User: The target is a YmaF family protein from Bacillales, possibly one domain of it: MHDHEIEQMKWMGRNVHVHQYSTQTSVNDGHSHTVQGTTSPVKNTMGHVHNYEGTTTFDDGHVHRFSGTTGPPIYSADGTHYHMLTGTTTFNDGHTHQYTGWTGKNVSG
The starting minibinder has 94 residues: LLKEYKRMLKFFKRMRKILAKKDLKTKKEADKLLDEMYNEFKRKFPKEKNFIANFKLTMKNVKKLKTVKEKVNMMNMFFNMMIKLFKDLIKALQ

Predicted starting complex, target first:
């Protein structure tokens, strides 16, 4: 039973994908940050979305946190896809930043 | 497919131009304009489920913003991103 469950988890992991992302925030308070990272793994089902979270690059002496859920997939002609991420960072150092950008293509494990 | 992408490119270029011309003084005015733009997108492109959903996600995020300036900036960021997307998709089909 225990080994069967571990094998099932391994096989289920083969059907998921992630996206890398890197996008600049708005310029607020005279600077910007980069929102970058890797999305949560998700199965490639119709209309799927990914969760994401992280910490921005260190710029102007501070960082912000970010989190959210992407929009549904946009497909390229070759059948790969990507997602929109959009939102507002945490309030740090007296301000927030907005971001909107595309992920990279899906990457399978 | 090429014709549809060209229609959507023209749509977002027009939205960016309208936004640049408006003198939005209140958050309610900014939110109302965004609602009108979203509803027009849905009416013109009713089968584009994923693009509609991405537009709606952007609208929800814009509505949370505390100032008109932040709202206009995120709307412009979205329109610029969509314009670039459709230009790239059109180029890929040439």
């Amino acid at each position: 039973m225990h080994d069967h469950e571990i094998e099932q988890m391994k096989w289920m992991g083969r059907n998921v994908h992630v996206h890398q992302y890197s996008t600049q925030t708005s310029v607020n308070d005279g600077h910007s940050h980069t929102v970058q990272g890797t999305t949560s793994p998700v199965k490639n089902t119709m209309g799927h979305v990914h969760n994401y979270e992280g910490t921005t690059t260190f710029d102007d002496g501070h960082v912000h946190r970010f989190s959210g859920t992407t929009g549904p997939p946009i497909y390229s002609a070759d059948g790969t896809h990507y997602h929109m991420l959009t939102g507002t960072t945490t309030f740090n150092d007296g301000h927030t930043h907005q971001y909107t950008g595309w992920t990279g293509k899906n990457v399978s494990g | 497919l090429l014709k549809e992408y060209k229609r959507m490119l023209k749509f977002f270029k027009r939205m960016r131009k309208i936004l640049a011309k408006k003198d939005l003084k209140t958050k309610k005015e900014a939110d109302k304009l965004l609602d009108e733009m979203y509803n027009e997108f849905k009416r013109k492109f009713p089968k584009e489920k994923n693009f509609i959903a991405n537009f709606k996600l952007t609208m929800k995020n814009v509505k949370k913003l505390k100032t008109v300036k932040e709202k206009v900036n995120m709307m412009n960021m979205f329109f610029n991103m969509m314009i670039k997307l459709f230009k790239d998709l059109i180029k890929a089909l040439q």
Where do they meet?

Advisor: Binder helices 3 and 4 lie across the target's strands around Met84, Thr86 and Trp102, and helix 3 also meets the target loop carrying Pro72 and Pro73. All structures and binding changes here are computed predictions, not measurements.

User: With the starting binder as the baseline, what does p.Leu57Arg/p.Leu85Ile do?

Advisor: Leu57 in helix 3 rests on target Met84 and Thr86, and Leu85 in helix 4 on target Tyr82 and Trp102. The modelled interaction gets weaker. Arginine shifts to target Thr70 and Gly71 and hydrogen-bonds to the Thr69 backbone, while isoleucine keeps only Trp102. Lost packing at either position could be responsible.

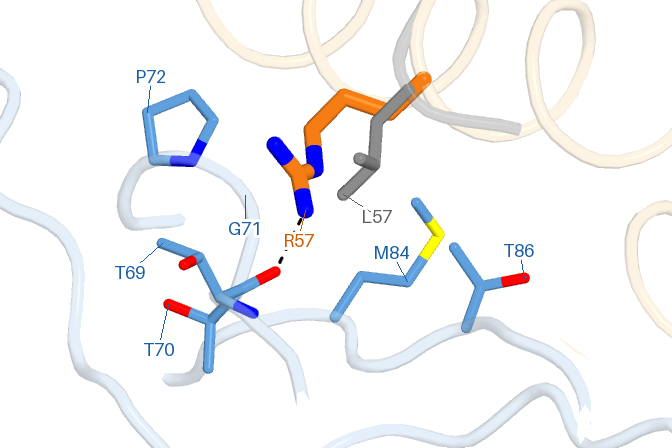
The old side chain (gray) and new one (orange) of p.Leu57Arg appear with target Thr69, Met84 and Thr86 (blue). Each close-up shows one of several predicted models, with close polar atoms joined by dashes; the text follows the consensus of the predictions, so the two can differ.

User: What about p.Leu89Tyr?

Advisor: Leu89 in helix 4 only grazes target Tyr82. The substitution is predicted to destabilize the complex greatly. Tyrosine hydrogen-bonds to target Tyr82 and the Tyr75 backbone, so the contacts don't explain the loss; partly burying its hydroxyl may be costly.

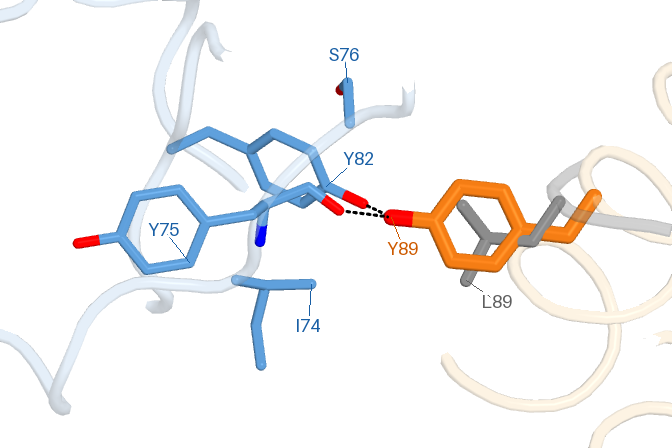
Target Tyr75 and Tyr82 are shown with p.Leu89Tyr.

User: And p.Met74Lys?

Advisor: Met74 in helix 4 lies against target Gly87 and Gln98. Lysine weakens the modelled interaction. It keeps Gln98 and hydrogen-bonds to target Thr86, Thr100 and the backbones of Gly87 and Tyr99, but these bonds probably don't repay stripping water from its charge.

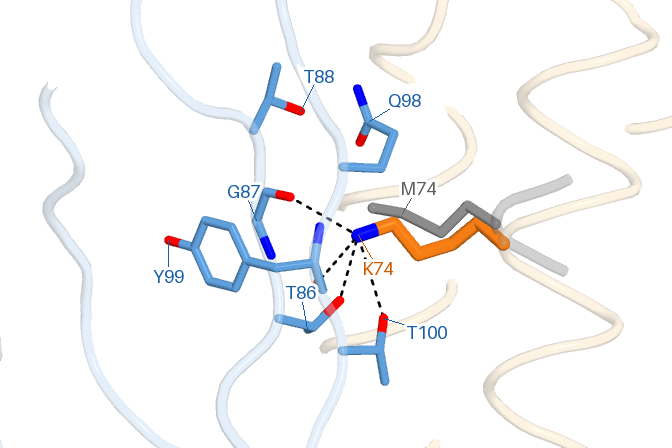
Here p.Met74Lys appears with target Thr86, Gly87, Gln98 and Thr100.

User: How does p.Leu57Phe fare?

Advisor: Replacing the leucine over target Met84 and Thr86 is predicted to destabilize the complex. Phenylalanine keeps both and adds target Thr69 through Gly71, but binder Asn50 loses its hold on target Pro72 and Pro73. The larger ring may nudge the helix out of position.

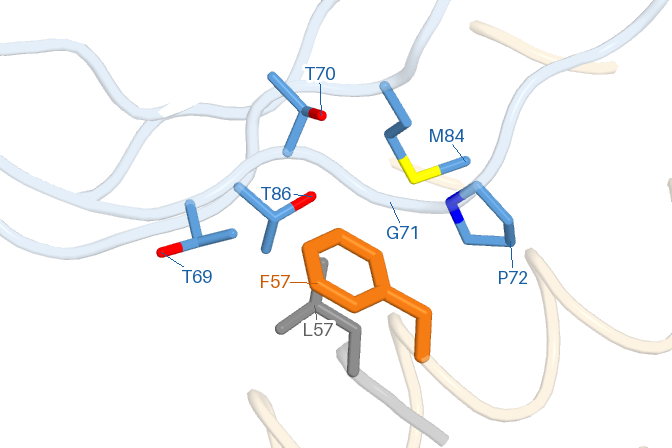
This view shows p.Leu57Phe with target Thr69 through Pro72, Met84 and Thr86.

User: What happens with p.Asn54Phe?

Advisor: Asn54 in helix 3 hydrogen-bonds to the target's Pro72 backbone and touches its Met84. The modelled interaction gets much weaker, and the binder cannot be placed reliably. A ring cannot supply the amide's hydrogen bond and may crowd the site.

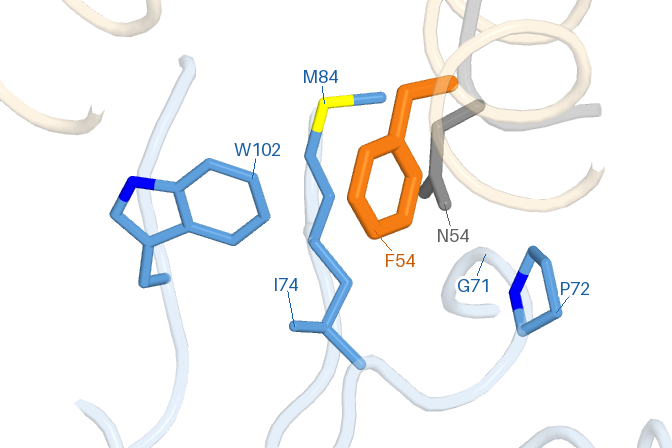
Target Pro72, Ile74 and Met84 accompany p.Asn54Phe.

User: What about p.Phe78Gln/p.Met81Arg?

Advisor: Both helix 4 residues cover target Met84, and Met81 also spans target Thr100, Gly101 and Trp102. Strong destabilization is predicted, with no trustworthy bound arrangement. Polar groups probably suit this hydrophobic patch poorly, though the trial cannot separate the two substitutions.

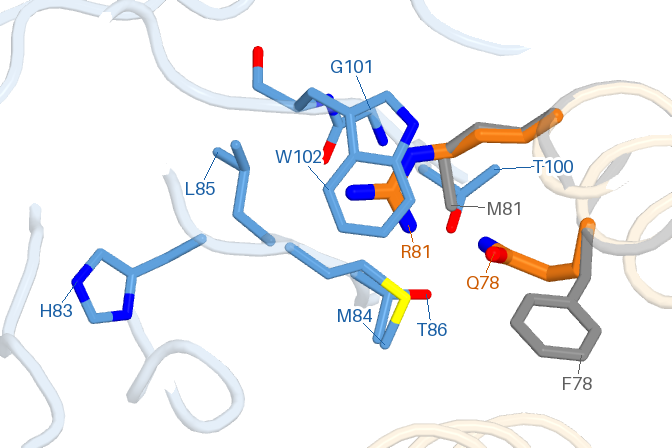
The p.Phe78Gln/p.Met81Arg variant is laid onto the earlier pose, with target Met84, Thr100 and Trp102.

User: And p.Asn50Ile?

Advisor: Asn50 in helix 3 touches target Pro72 and hydrogen-bonds to the Pro73 backbone. With isoleucine, the modelled interaction is far weaker and the binder's placement uncertain. This branched, nonpolar side chain cannot make that bond, which likely removes an anchor.

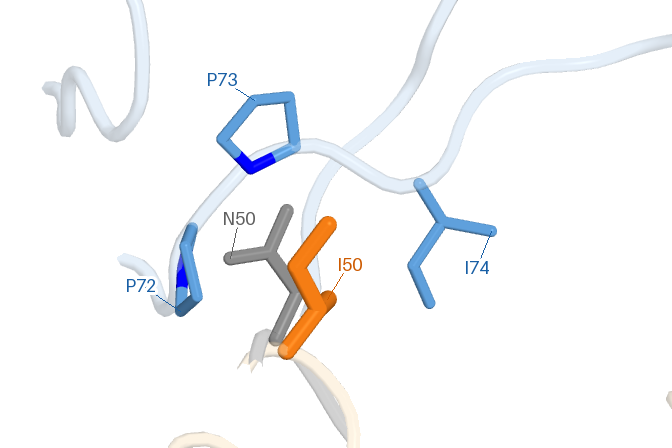
Target Pro72, Pro73 and Ile74 are drawn with p.Asn50Ile.

User: What does p.Leu57Arg do alone?

Advisor: Giving up leucine's packing on target Met84 and Thr86 is again predicted to destabilize the complex. Arginine reaches target Thr69 through Gly71 as before, and binder Met81 gains a backbone hydrogen bond to target Trp102. These gains apparently cannot replace the packing, even with binder Leu85 intact.

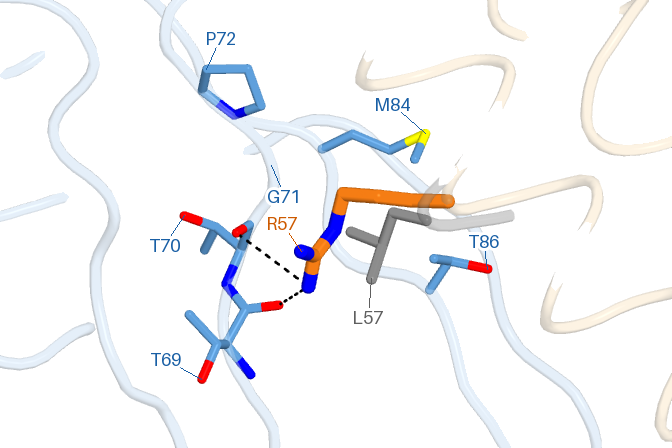
The single substitution p.Leu57Arg appears with target Thr69, Met84 and Thr86.

User: How about p.Asn54Ile/p.Thr58Val?

Advisor: Asn54 bonds to the target's Pro72 backbone, while Thr58, a helical turn along, skims target Met84 and Thr86. The modelled interaction weakens. Isoleucine contacts target Pro72, Ile74, Met84 and Trp102, and valine settles on Met84. The added hydrophobic contact seems not to offset the missing bond, though neither substitution is isolated.

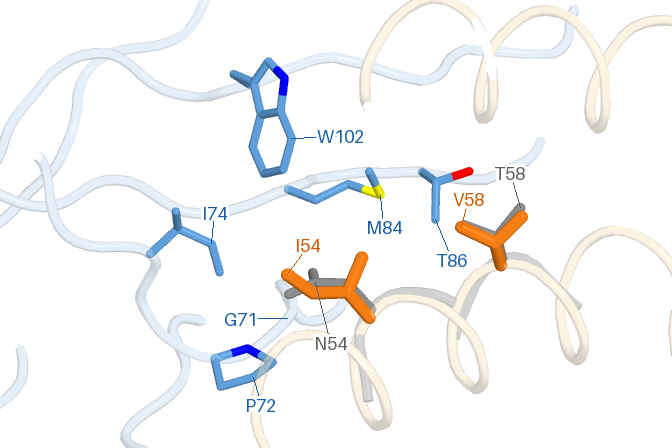
Here p.Asn54Ile/p.Thr58Val is shown with target Pro72, Met84 and Thr86.

User: What comes of p.Asn50Asp/p.Asn54His?

Advisor: These asparagines bond to the target backbone at Pro73 and Pro72, respectively. Replacing both is predicted to destabilize the complex severely. Aspartate loses its bond; histidine keeps its own and adds contacts including target Gly71, Ile74 and Trp102. The lost bond and the ring's bulk may both contribute.

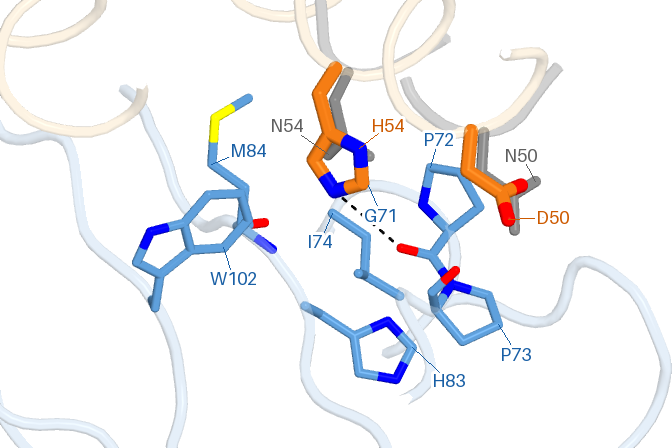
Target Pro72, Pro73 and Trp102 accompany p.Asn50Asp/p.Asn54His.

User: And p.Ala92Glu?

Advisor: Ala92, near the end of helix 4, has no consistent target contact. The modelled interaction gets stronger, and this variant becomes the baseline. Glutamate hydrogen-bonds to the backbone of target Ala77, plausibly extending the interface at an edge where its charge can stay hydrated.

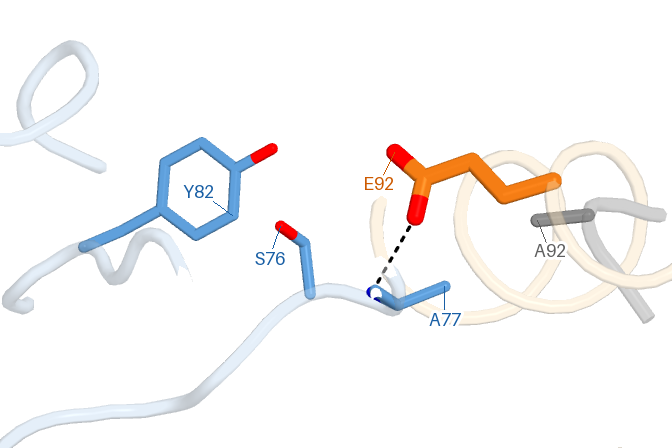
This view shows p.Ala92Glu with target Ser76, Ala77 and Tyr82.

User: On that baseline, what does p.Leu57His do?

Advisor: Leu57 still covers target Met84 and Thr86. Histidine is predicted to destabilize the complex. It retains both, adds target Thr70 and Gly71, and bonds to the Thr69 backbone. Leucine's aliphatic shape seems to matter more than reaching additional residues.

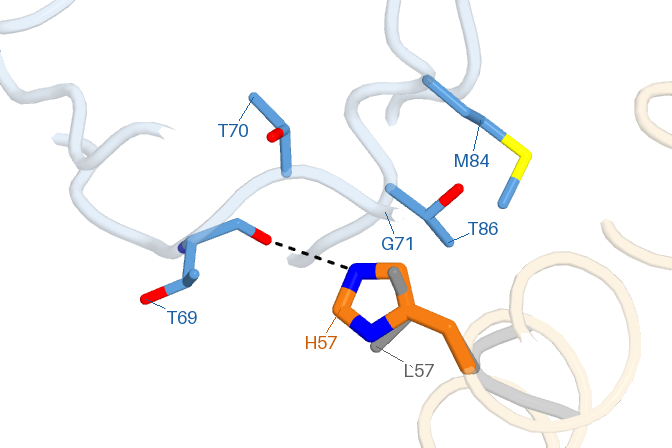
Target Thr69, Met84 and Thr86 are drawn with p.Leu57His.

User: What about p.Phe51Val?

Advisor: Phe51 in helix 3 leans on target Ile74. The modelled interaction is essentially unchanged, and the baseline keeps phenylalanine. Valine hardly reaches Ile74, suggesting that this contact contributes little.

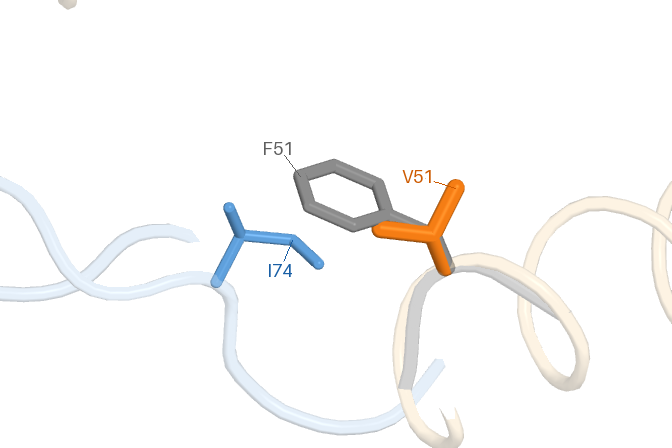
Here p.Phe51Val appears with target Ile74.

User: And p.Asn50Asp by itself?

Advisor: Asn50 contacts target Pro72 and bonds to the Pro73 backbone. The modelled interaction gets weaker. Only the Pro72 contact survives, probably because aspartate lacks the amide hydrogen needed to donate a bond to a backbone carbonyl.

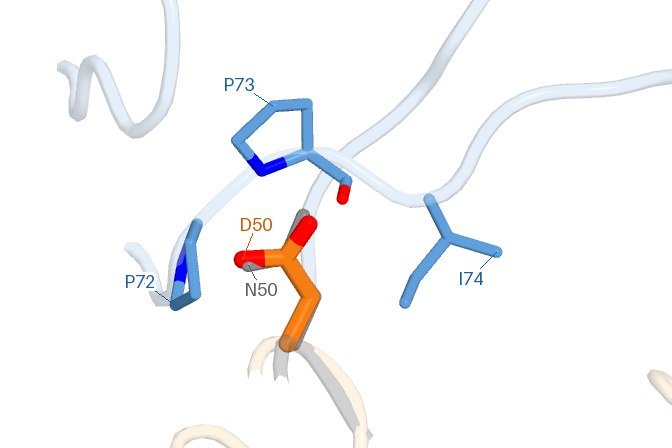
Target Pro72, Pro73 and Ile74 accompany p.Asn50Asp.

User: How does p.Asn61Gln/p.Met74Leu fare?

Advisor: Asn61 in helix 3 touches target Thr86, and Met74 meets target Gly87 and Gln98. The pair is predicted to stabilize the complex and joins Glu92 in the baseline. Glutamine spans Thr86 and Gly87, while leucine moves onto target Thr100. They may fit these strands more closely together, but neither can be credited alone.

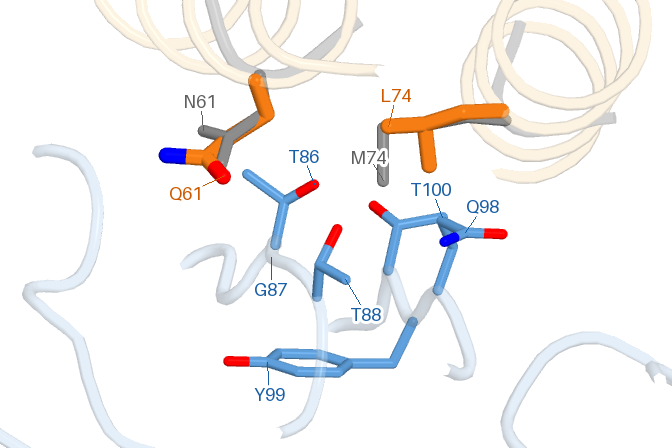
This view shows p.Asn61Gln/p.Met74Leu with target Thr86, Gly87, Gln98 and Thr100.

User: What happens with p.Asn50Glu/p.Asn54Ser?

Advisor: Both asparagines bond to the backbone of the target loop. The modelled interaction becomes much weaker. Glutamate still touches target Pro72 and serine target Met84, but both bonds vanish, as does binder Glu92's bond to target Ala77. Glutamate lacks a donor, and serine is probably too short.

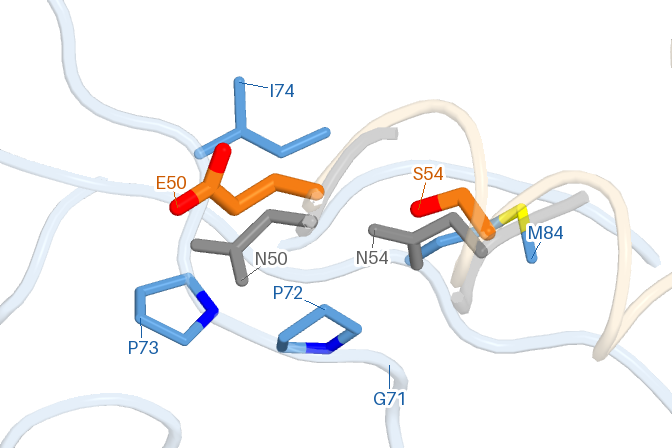
Target Pro72, Pro73 and Met84 are shown with p.Asn50Glu/p.Asn54Ser.

User: And p.Asn54Leu?

Advisor: Asn54 bridges the target's Pro72 backbone and Met84. A large destabilization is predicted. Leucine contacts target Gly71, Pro72, Ile74, Met84 and Trp102 but makes no hydrogen bond. Because it is close to asparagine in size, the amide itself appears important.

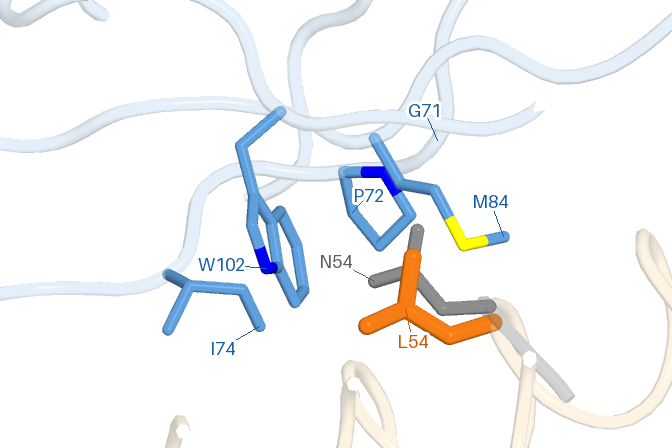
Here p.Asn54Leu appears with target Pro72, Ile74, Met84 and Trp102.

User: What does p.Leu89Phe do?

Advisor: In this baseline, Leu89 just brushes target Tyr75, Ser76 and Tyr82. The modelled interaction gets stronger, so the substitution is carried forward. Phenylalanine nestles against all three and target Ile74. Binder Leu93 now touches target Ala77 and the binder's Met81 backbone bonds to target Trp102, although binder Glu92 loses its bond. A nonpolar ring probably fills spare space here. The contrast with tyrosine points to the hydroxyl, though that trial used an earlier baseline.

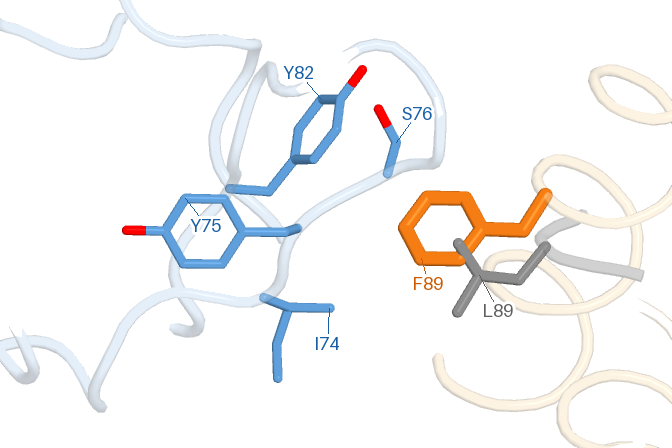
Target Ile74, Tyr75, Ser76 and Tyr82 accompany p.Leu89Phe.

User: How about p.Asn50Gln?

Advisor: Asn50 retains its contact with target Pro72 and bond to Pro73 in the baseline. Glutamine is predicted to destabilize the complex. It touches Pro72 without making the bond, so its extra methylene likely misplaces the amide.

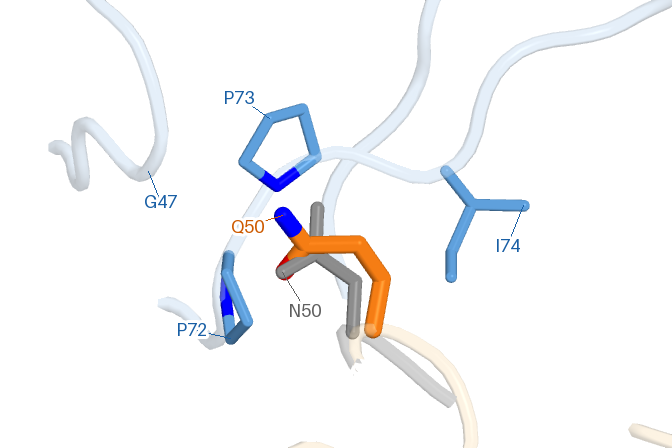
This view shows p.Asn50Gln with target Pro72, Pro73 and Ile74.

User: Which design comes out best?

Advisor: The one carrying p.Asn61Gln/p.Met74Leu/p.Leu89Phe/p.Ala92Glu, whose confidently modelled interaction is far stronger than the starting design's.
Its sequence is: LLKEYKRMLKFFKRMRKILAKKDLKTKKEADKLLDEMYNEFKRKFPKEKNFIANFKLTMKQVKKLKTVKEKVNLMNMFFNMMIKLFKDFIKELQ

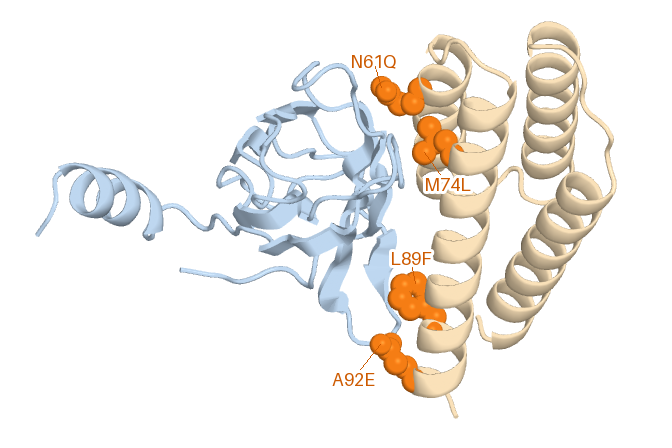
The whole complex shows the target in pale blue and the binder in pale orange, with substituted side chains as orange spheres.

User: What does this target want from a binder?

Advisor: On helix 3, the predictions favor asparagines at binder positions 50 and 54, with the length and donor groups to reach the backbone of target Pro73 and Pro72. They favor leucine at 57 over target Met84 and Thr86, while position 51 tolerates the smaller valine.

On helix 4, they favor hydrophobic Phe78 and Met81, tested only together, over target Met84, and a nonpolar ring at 89 beside target Tyr82. Binder Gln61 and Leu74 are favored as a pair. Glutamate is favored at 92, though its hydrogen bond is absent from the final model.

The predictions argue against lysine at binder position 74, tyrosine at 89, rings or arginine at 57, and trading either anchoring asparagine for extra packing. Added contacts alone often fail to strengthen the modelled interaction; the preferred designs preserve both loop hydrogen bonds and the hydrophobic center while improving the fit around them.